# A nanobody against a RelE/ParE family toxin

The target is a RelE/ParE family toxin from a type II toxin-antitoxin system of Maribellus, and the sequence may cover just one domain.

Target sequence: MKLYVLKIHPFAESELMDARKWYNFQKENLGDEFIREVEAKLKQIISNPHRFRKIRSDVRVAVLKRFPFSVVFSIAESHVEIYSFFHHSRNPKIWKRRTK

The site combines a strand (Val5 to Ile8), the loop residues Leu3 and His9 on either side of it, and two helical stretches, one from Pro10 to Met17 and the other from Ile35 to Ile46. The binder is a nanobody of 120 residues, numbered sequentially rather than by an antibody scheme.

Starting binder: QVQLVESGGGLVQAGGSLRLSCAASGSSISRYNMGWYRQAPGKQREVVATSLNIGMTFYADSVKGRFTISRDNDKNTVDLQMNNLKPEDTADYYCRADSVSRRDFNAAYWGQGTQVTVSS

Predicted complex (target, then binder):
Amino acid sequence: MKLYVLKIHPFAESELMDARKWYNFQKENLGDEFIREVEAKLKQIISNPHRFRKIRSDVRVAVLKRFPFSVVFSIAESHVEIYSFFHHSRNPKIWKRRTK
Amino acid sequence: QVQLVESGGGLVQAGGSLRLSCAASGSSISRYNMGWYRQAPGKQREVVATSLNIGMTFYADSVKGRFTISRDNDKNTVDLQMNNLKPEDTADYYCRADSVSRRDFNAAYWGQGTQVTVSS
Repeated sequence: MKLYVLKIHPFAESELMDARKWYNFQKENLGDEFIREVEAKLKQIISNPHRFRKIRSDVRVAVLKRFPFSVVFSIAESHVEIYSFFHHSRNPKIWKRRTK
Repeated sequence: QVQLVESGGGLVQAGGSLRLSCAASGSSISRYNMGWYRQAPGKQREVVATSLNIGMTFYADSVKGRFTISRDNDKNTVDLQMNNLKPEDTADYYCRADSVSRRDFNAAYWGQGTQVTVSS
């Protein structure tokens, strides 16, 4: 079974680190819980990325359970490209310009 | 730009262990997602383990529980501890760095590789 390599857009990395900091500021260890759920979702994605619903052309979404975030990604030949760790209250154009 | 040099490969009996090391120079590995890949003769190159600069690690199913990737930002190294080796682990092993920078997001760097042979 093929394992996909993650390729994380720099803006997506910033979104992840900012969210971790924000949750840790709200409550001790909450940011770490957020990161653990993101890690679990990423493992699901790289194992079977085609299971996740397309929202346009080649862009797919995986929704977190406990946090109002989604992983926005596409599938390439042997890697998964992560465009955003998207907070549901934000404007989706934030990641759309990354997908070109 | 980062330069990568692998070491630690060799011949080992099945059930044995090896530790591969990837020494980076020219840039800090903290600016990269790092990975170990392997290629057996006649096979496509495959990812073995990945260490993201944000601290997450991922493993191919074939090596889970046996291999451990670790990075040391202070020594600027990424290691692959390989335990309970099997003949099917025989391959050339390569270190790869993928830039997380906006300016060179698509830039990837490879080492020259180190050969691992596992005999039965």

All structures here, and all verdicts on whether binding rises, falls or holds, come from computation rather than measurement. Each variant is made from and compared with the baseline, the best design so far.

## CDR3 and CDR1

What does Val100 to Phe do? This valine in the binder's CDR3 rests against the target's Glu13.

Result: Predicted binding is greatly reduced, and the variant has no reliable placement on the target. An aromatic ring probably needs more room than this spot offers.

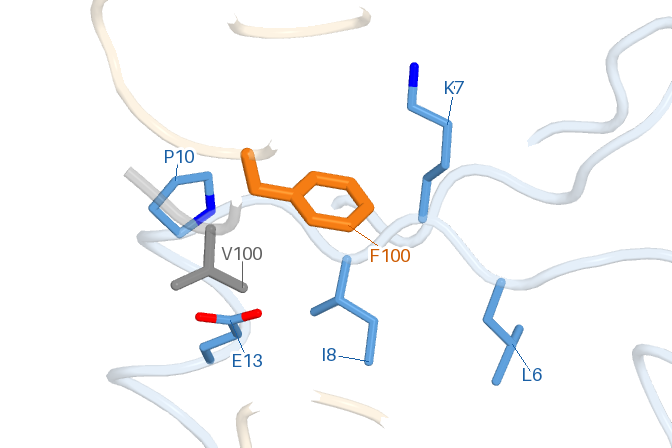
Val100 to Phe near the target's Ile8, Pro10 and Glu13, with the old side chain gray, the new one orange and target residues blue. Throughout, dashed lines are the polar contacts of just the one model drawn; only those that persist from model to model count as bonds in the text.

How do Asn33 to Asp and Val100 to Thr fare together? The binder's Asn33, in CDR1, has no steady target contact, while Val100 touches the target's Glu13.

Result: The pair is strongly disfavored by the calculation, and the binding geometry is uncertain. Added negative charge may be unwelcome on a face that meets Glu13, but this variant cannot separate the two substitutions.

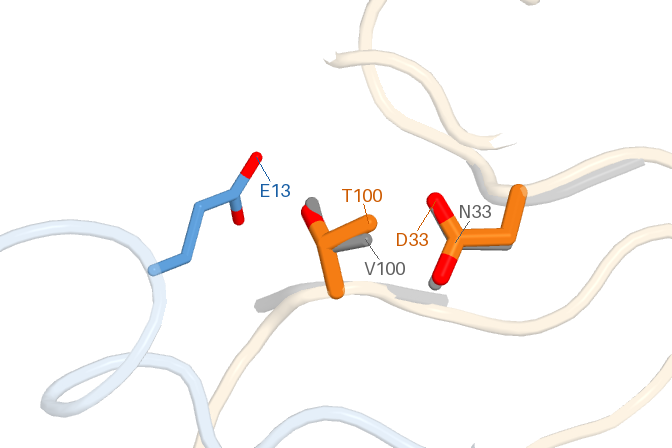
Val100 to Thr and Asn33 to Asp, laid onto the baseline pose, with the target's Glu13.

## CDR2 against the helices

What follows from Asn53 to Tyr? The binder's Asn53 makes a hydrogen bond to the target's Glu13.

Result: The substitution is expected to hurt, and it yields no dependable pose. Tyrosine can donate a hydrogen bond, but its hydroxyl lies much farther from the backbone than the asparagine amide and may overshoot the carboxylate.

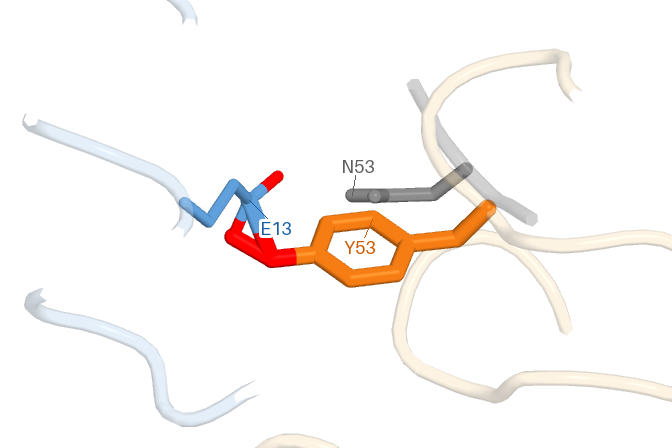
Asn53 to Tyr beside the target's Glu13.

What is the effect of Met56 to Tyr? The binder's Met56 lies against Val38, Glu39 and Leu42 on a target helix.

Result: This variant underperforms badly in silico and cannot be placed with confidence. Methionine is flexible and nonpolar, so it can probably follow the helix surface in a way that a rigid ring cannot.

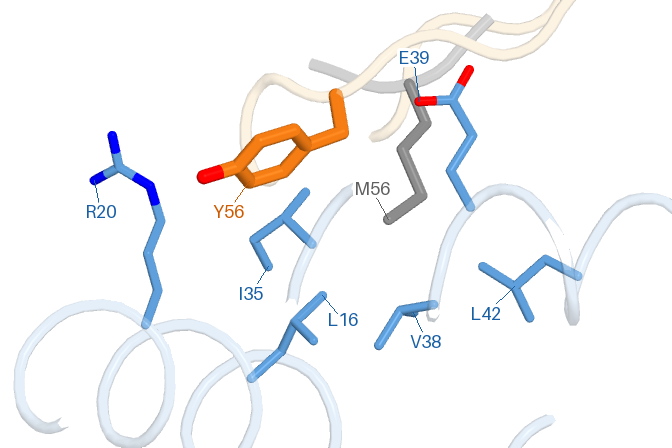
Met56 to Tyr among the target's Ile35, Val38, Glu39 and Leu42.

## The edges of the contact surface

How does Ser99 to Gly fare? The binder's Ser99, in CDR3, makes no steady contact with the target.

Result: Predicted binding is improved, and the Gly99 design becomes the baseline. Glycine makes no steady contact either, so the contacts do not explain the gain. Its backbone freedom may help the loop settle.

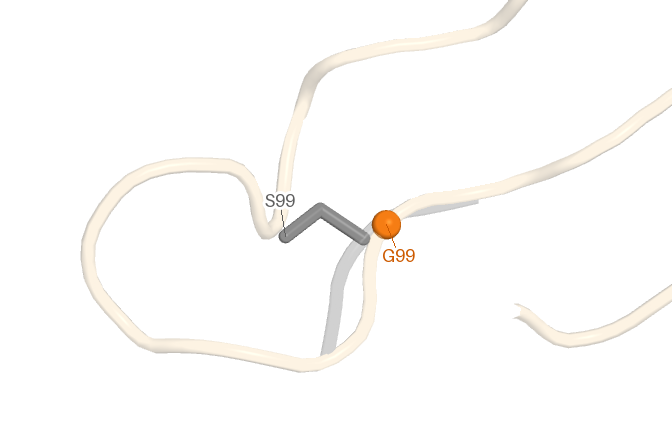
Ser99 to Gly, with no target residue close enough to be drawn.

What does Thr57 to Tyr do? The binder's Thr57, in CDR2, only grazes the target's Glu39 and Lys43.

Result: It is predicted to weaken binding. Tyrosine brushes the same two residues just as lightly, and the hydrogen bond from the binder's Asn53 to the target's Glu13 disappears. The added bulk may shift CDR2 without supplying any useful contact.

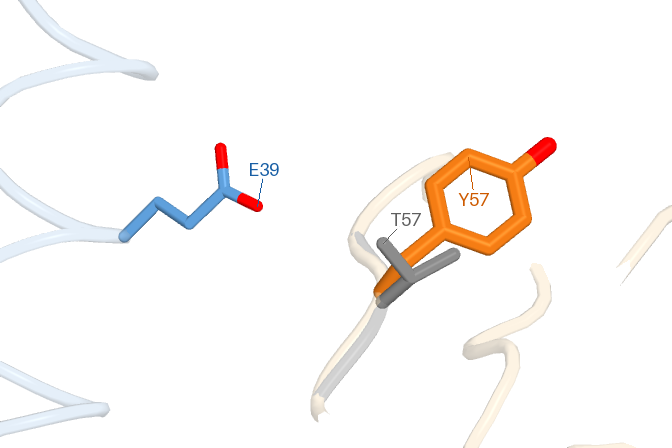
Thr57 to Tyr near the target's Glu39.

## The strand and the neighboring helices

What happens with Phe58 to Asn plus Phe105 to Gln? The binder's Phe58, in CDR2, sits against the target's Leu6, Leu42, Lys43 and Ile46. Its Phe105, in CDR3, lies along the target's Lys7, Ile8, His9 and Pro10.

Result: The combination is expected to hurt severely, and no trustworthy pose emerges. Two broad nonpolar rings give way to small polar amides, which probably cover these surfaces poorly. The share of each is unknown.

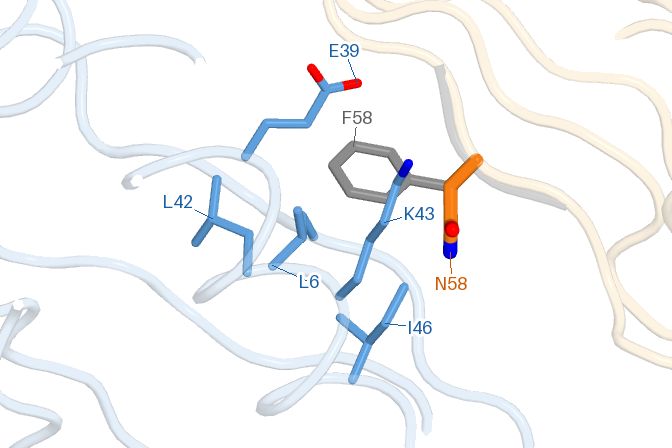
Phe58 to Asn, laid onto the baseline pose, near the target's Leu6, Leu42, Lys43 and Ile46.

How do Phe58 to Tyr and Phe105 to Arg fare together? The first ring bridges the target's Leu6 and the helix bearing Leu42 and Ile46, and the second covers target residues Lys7 to Pro10.

Result: Predicted binding is sharply reduced, with the placement left unresolved. A hydroxyl among nonpolar residues could be costly, as could a positive charge near the target's Lys7, but the pair does not show which matters.

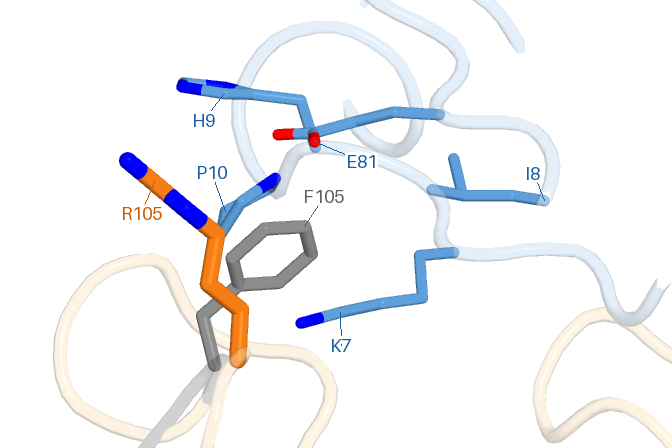
Phe105 to Arg, laid onto the baseline pose, beside the target's Lys7, Ile8, His9 and Pro10.

What comes of Asn53 to Gln with Met56 to Lys? The binder's Asn53 hydrogen-bonds to the target's Glu13, and its Met56 touches the target's Val38, Glu39 and Leu42.

Result: The calculation strongly disfavors this variant and finds no convincing arrangement for it. The longer amide may miss Glu13, the lysine may bring charge onto nonpolar surface, or both may contribute.

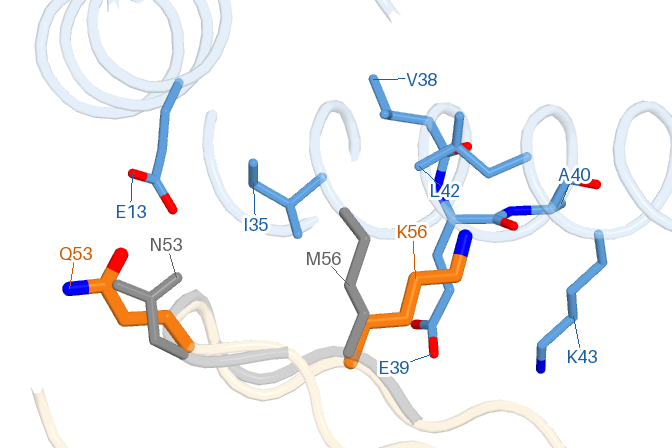
Met56 to Lys and Asn53 to Gln, laid onto the baseline pose, with the target's Glu13, Val38, Glu39 and Leu42.

What does Phe58 to Tyr do alone? It adds one hydroxyl to the binder ring that contacts the target's Leu6, Leu42, Lys43 and Ile46.

Result: It is predicted to weaken binding greatly, and the pose is uncertain. This substitution therefore suffices for a large loss without Arg105. The pocket probably lacks either room or a hydrogen-bond partner for the hydroxyl.

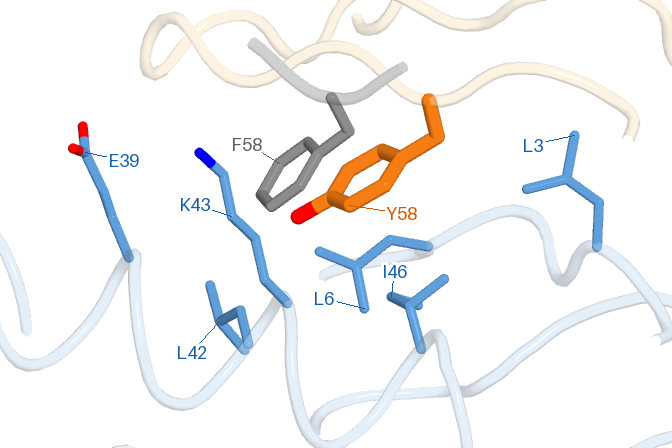
Phe58 to Tyr among the target's Leu6, Leu42, Lys43 and Ile46.

How does Met56 to Arg fare? The binder's methionine meets the target's nonpolar Val38 and Leu42 as well as its acidic Glu39.

Result: The variant falls far short of the baseline in silico and has no reliable pose. Arginine could in principle pair with Glu39, but covering Val38 and Leu42 with an uncharged side chain seems to matter more.

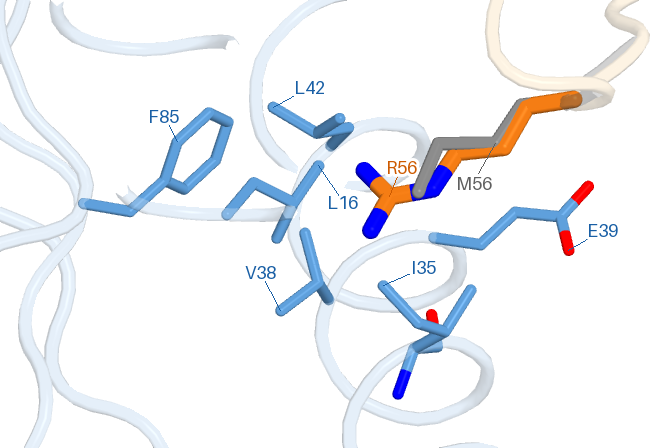
Met56 to Arg, laid onto the baseline pose, near the target's Ile35, Val38, Glu39 and Leu42.

What follows from Asn53 to Val with Phe58 to Trp? The binder's Asn53 bonds to the target's Glu13, and its Phe58 nestles between the target's Leu6, Leu42, Lys43 and Ile46.

Result: Predicted binding is heavily reduced, and the complex cannot be modelled with confidence. A valine side chain cannot hydrogen-bond, and tryptophan may be too large for the pocket. Neither effect is isolated here.

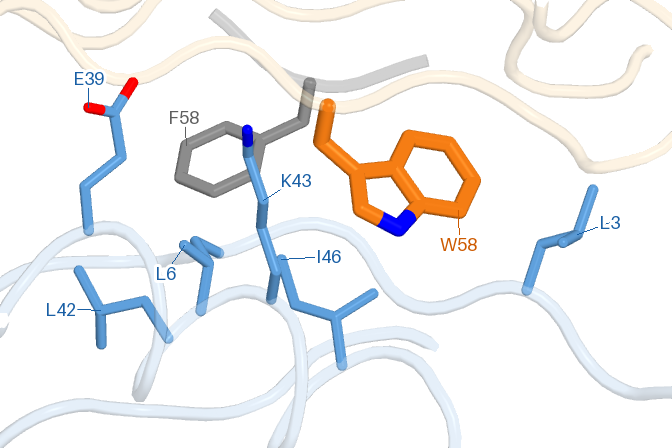
Phe58 to Trp near the target's Leu6, Leu42, Lys43 and Ile46.

What is the effect of Phe105 to Asp? The binder's ring spans the target's Lys7, Ile8, His9 and Pro10.

Result: This substitution is expected to hurt a great deal, and it leaves the placement in doubt. Despite the nearby Lys7, a short carboxylate is probably a poor replacement for a flat surface that reaches four residues.

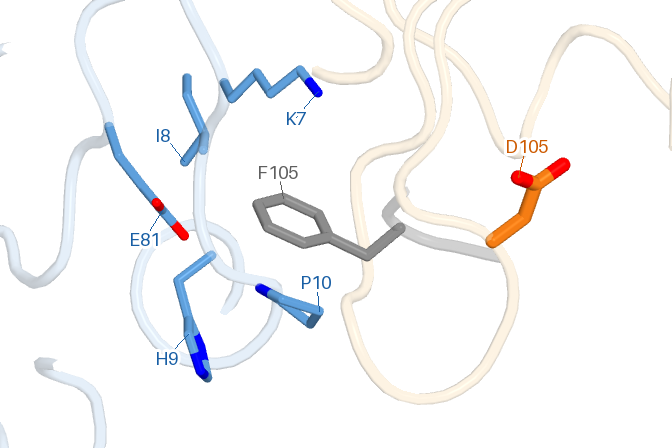
Phe105 to Asp beside the target's Lys7, Ile8, His9 and Pro10.

## Around the first helix and across the site

What does Asn53 to Gln do alone? It lengthens by one carbon the binder side chain that hydrogen-bonds to the target's Glu13.

Result: The variant is disfavored by the calculation. Gln53 only skims Glu13, without the hydrogen bond. The binder's Ile54 gains contact with the target's Leu16, while its Arg102 loses the target's Pro10, suggesting that reach matters as well as the amide group. The loss is smaller than in the pairing with Lys56, which implicates that lysine too.

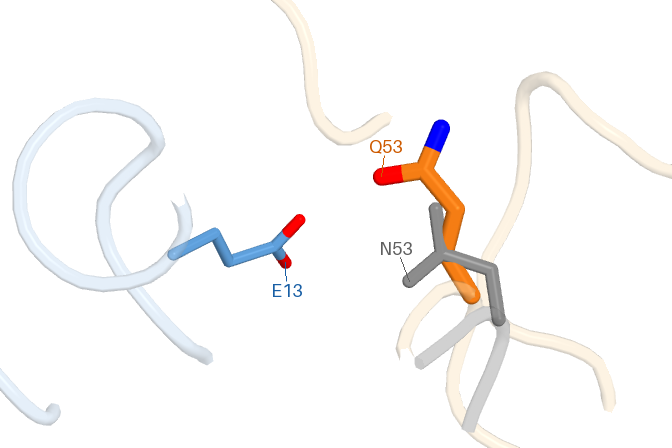
Asn53 to Gln beside the target's Glu13.

How does Val100 to Thr fare alone? In the current baseline, which carries Gly99, the binder's Val100 lightly touches the target's Pro10 and Glu13.

Result: Predicted binding is greatly improved, and Thr100 joins Gly99 in the baseline. Threonine makes the same light contacts, and the binder's Met56 loses its contact with the target's Val38, so the contacts do not account for the gain. A polar group of valine's size may suit the surroundings of Glu13. The earlier loss with Thr100 could reflect the accompanying Asp33, the absence of Gly99, or both.

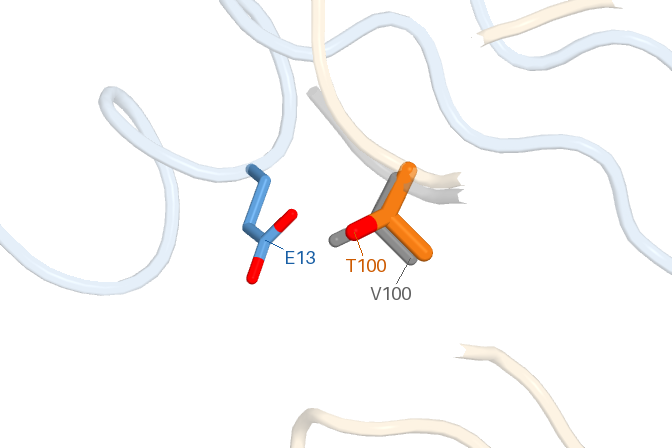
Val100 to Thr near the target's Glu13.

What comes of Arg102 to His with Ala108 to Tyr? Both are in the binder's CDR3, where Arg102 lies against the target's Pro10 and Phe11 and Ala108 has no steady target contact.

Result: The variant outperforms the baseline in silico, and both substitutions are carried forward. His102 keeps the contacts with Pro10 and Phe11, while Tyr108 makes no steady ones. The histidine ring may sit well against those two rings, or the tyrosine may support the loop, but neither can be credited alone.

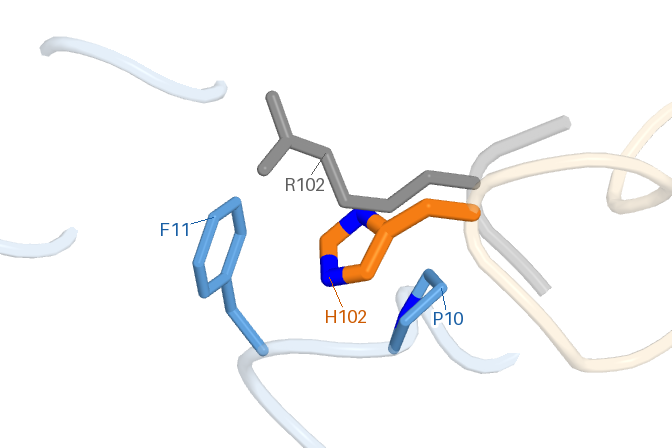
Arg102 to His beside the target's Pro10 and Phe11.

What does Ile54 to Val do? The binder's Ile54, in CDR2, rests against the target's Glu13 and Met17.

Result: It is predicted to weaken binding. Valine touches the same two residues, but with one carbon fewer it probably fills the space against the helix less completely.

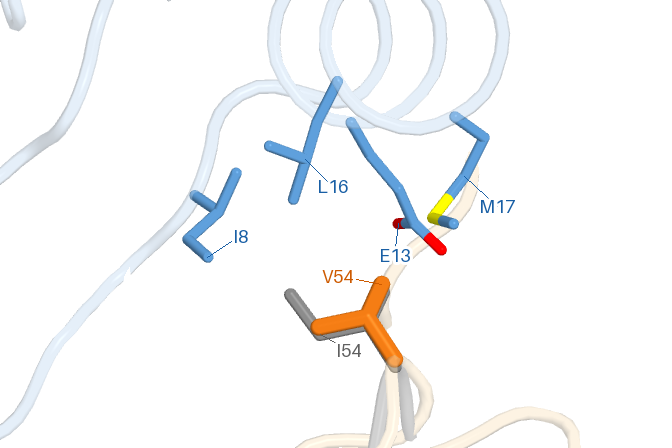
Ile54 to Val near the target's Glu13, Leu16 and Met17.

What is the effect of Phe58 to Gln? The binder's ring still contacts the target's Leu6, Leu42, Lys43 and Ile46.

Result: The calculation strongly disfavors the substitution and gives no dependable pose. A flexible polar amide is probably a poor match for this largely hydrophobic pocket.

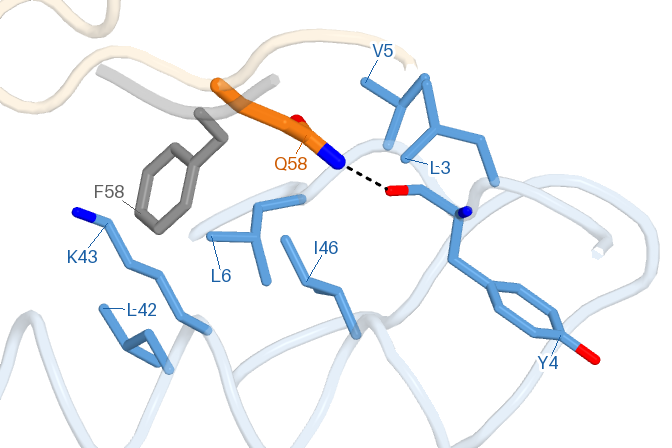
Phe58 to Gln among the target's Leu6, Leu42, Lys43 and Ile46.

## The whole interface

The best design carries Ser99 to Gly, Val100 to Thr, Arg102 to His and Ala108 to Tyr, all in CDR3. Its predicted binding is far better than that of the starting design, and its interface is modelled with confidence.

Final binder: QVQLVESGGGLVQAGGSLRLSCAASGSSISRYNMGWYRQAPGKQREVVATSLNIGMTFYADSVKGRFTISRDNDKNTVDLQMNNLKPEDTADYYCRADGTSHRDFNAYYWGQGTQVTVSS

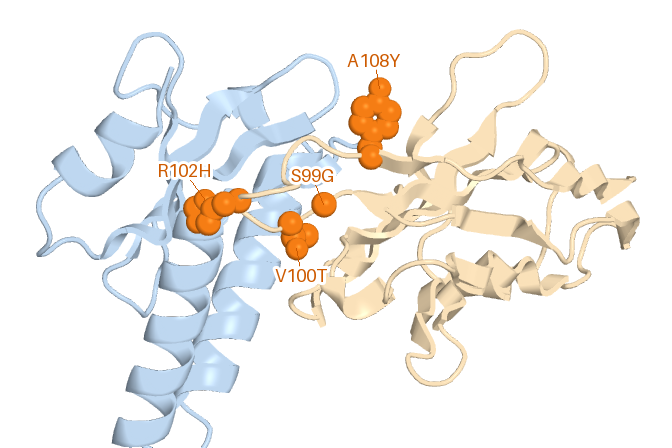
The final complex, with the target pale blue, the binder pale orange and the side chains that differ from the start as orange spheres.

## What this target wants from a binder

The predictions favor two phenylalanines on the binder: Phe58 in the pocket of the target's Leu6, Leu42, Lys43 and Ile46, and Phe105 along the target's Lys7 to Pro10. In CDR2 they also favor flexible, nonpolar Met56 against the target's Val38, Glu39 and Leu42, the full length of Ile54 against Glu13 and Met17, and the short amide of Asn53 bonded to Glu13. The binder's Val47 contacts the target's Leu3 and Val5, and its Asn106 hydrogen-bonds to Lys7, though neither position is varied.

The predicted gains come from CDR3: glycine at 99, a small polar threonine at 100 alongside it, and His102 over the target's Pro10 and Phe11, paired with Tyr108.

The predictions argue against charge at binder positions 56 and 105, polar groups at 58 (even one hydroxyl), longer side chains at 53, a shorter one at 54, and aromatic bulk at 56, 57 or 100.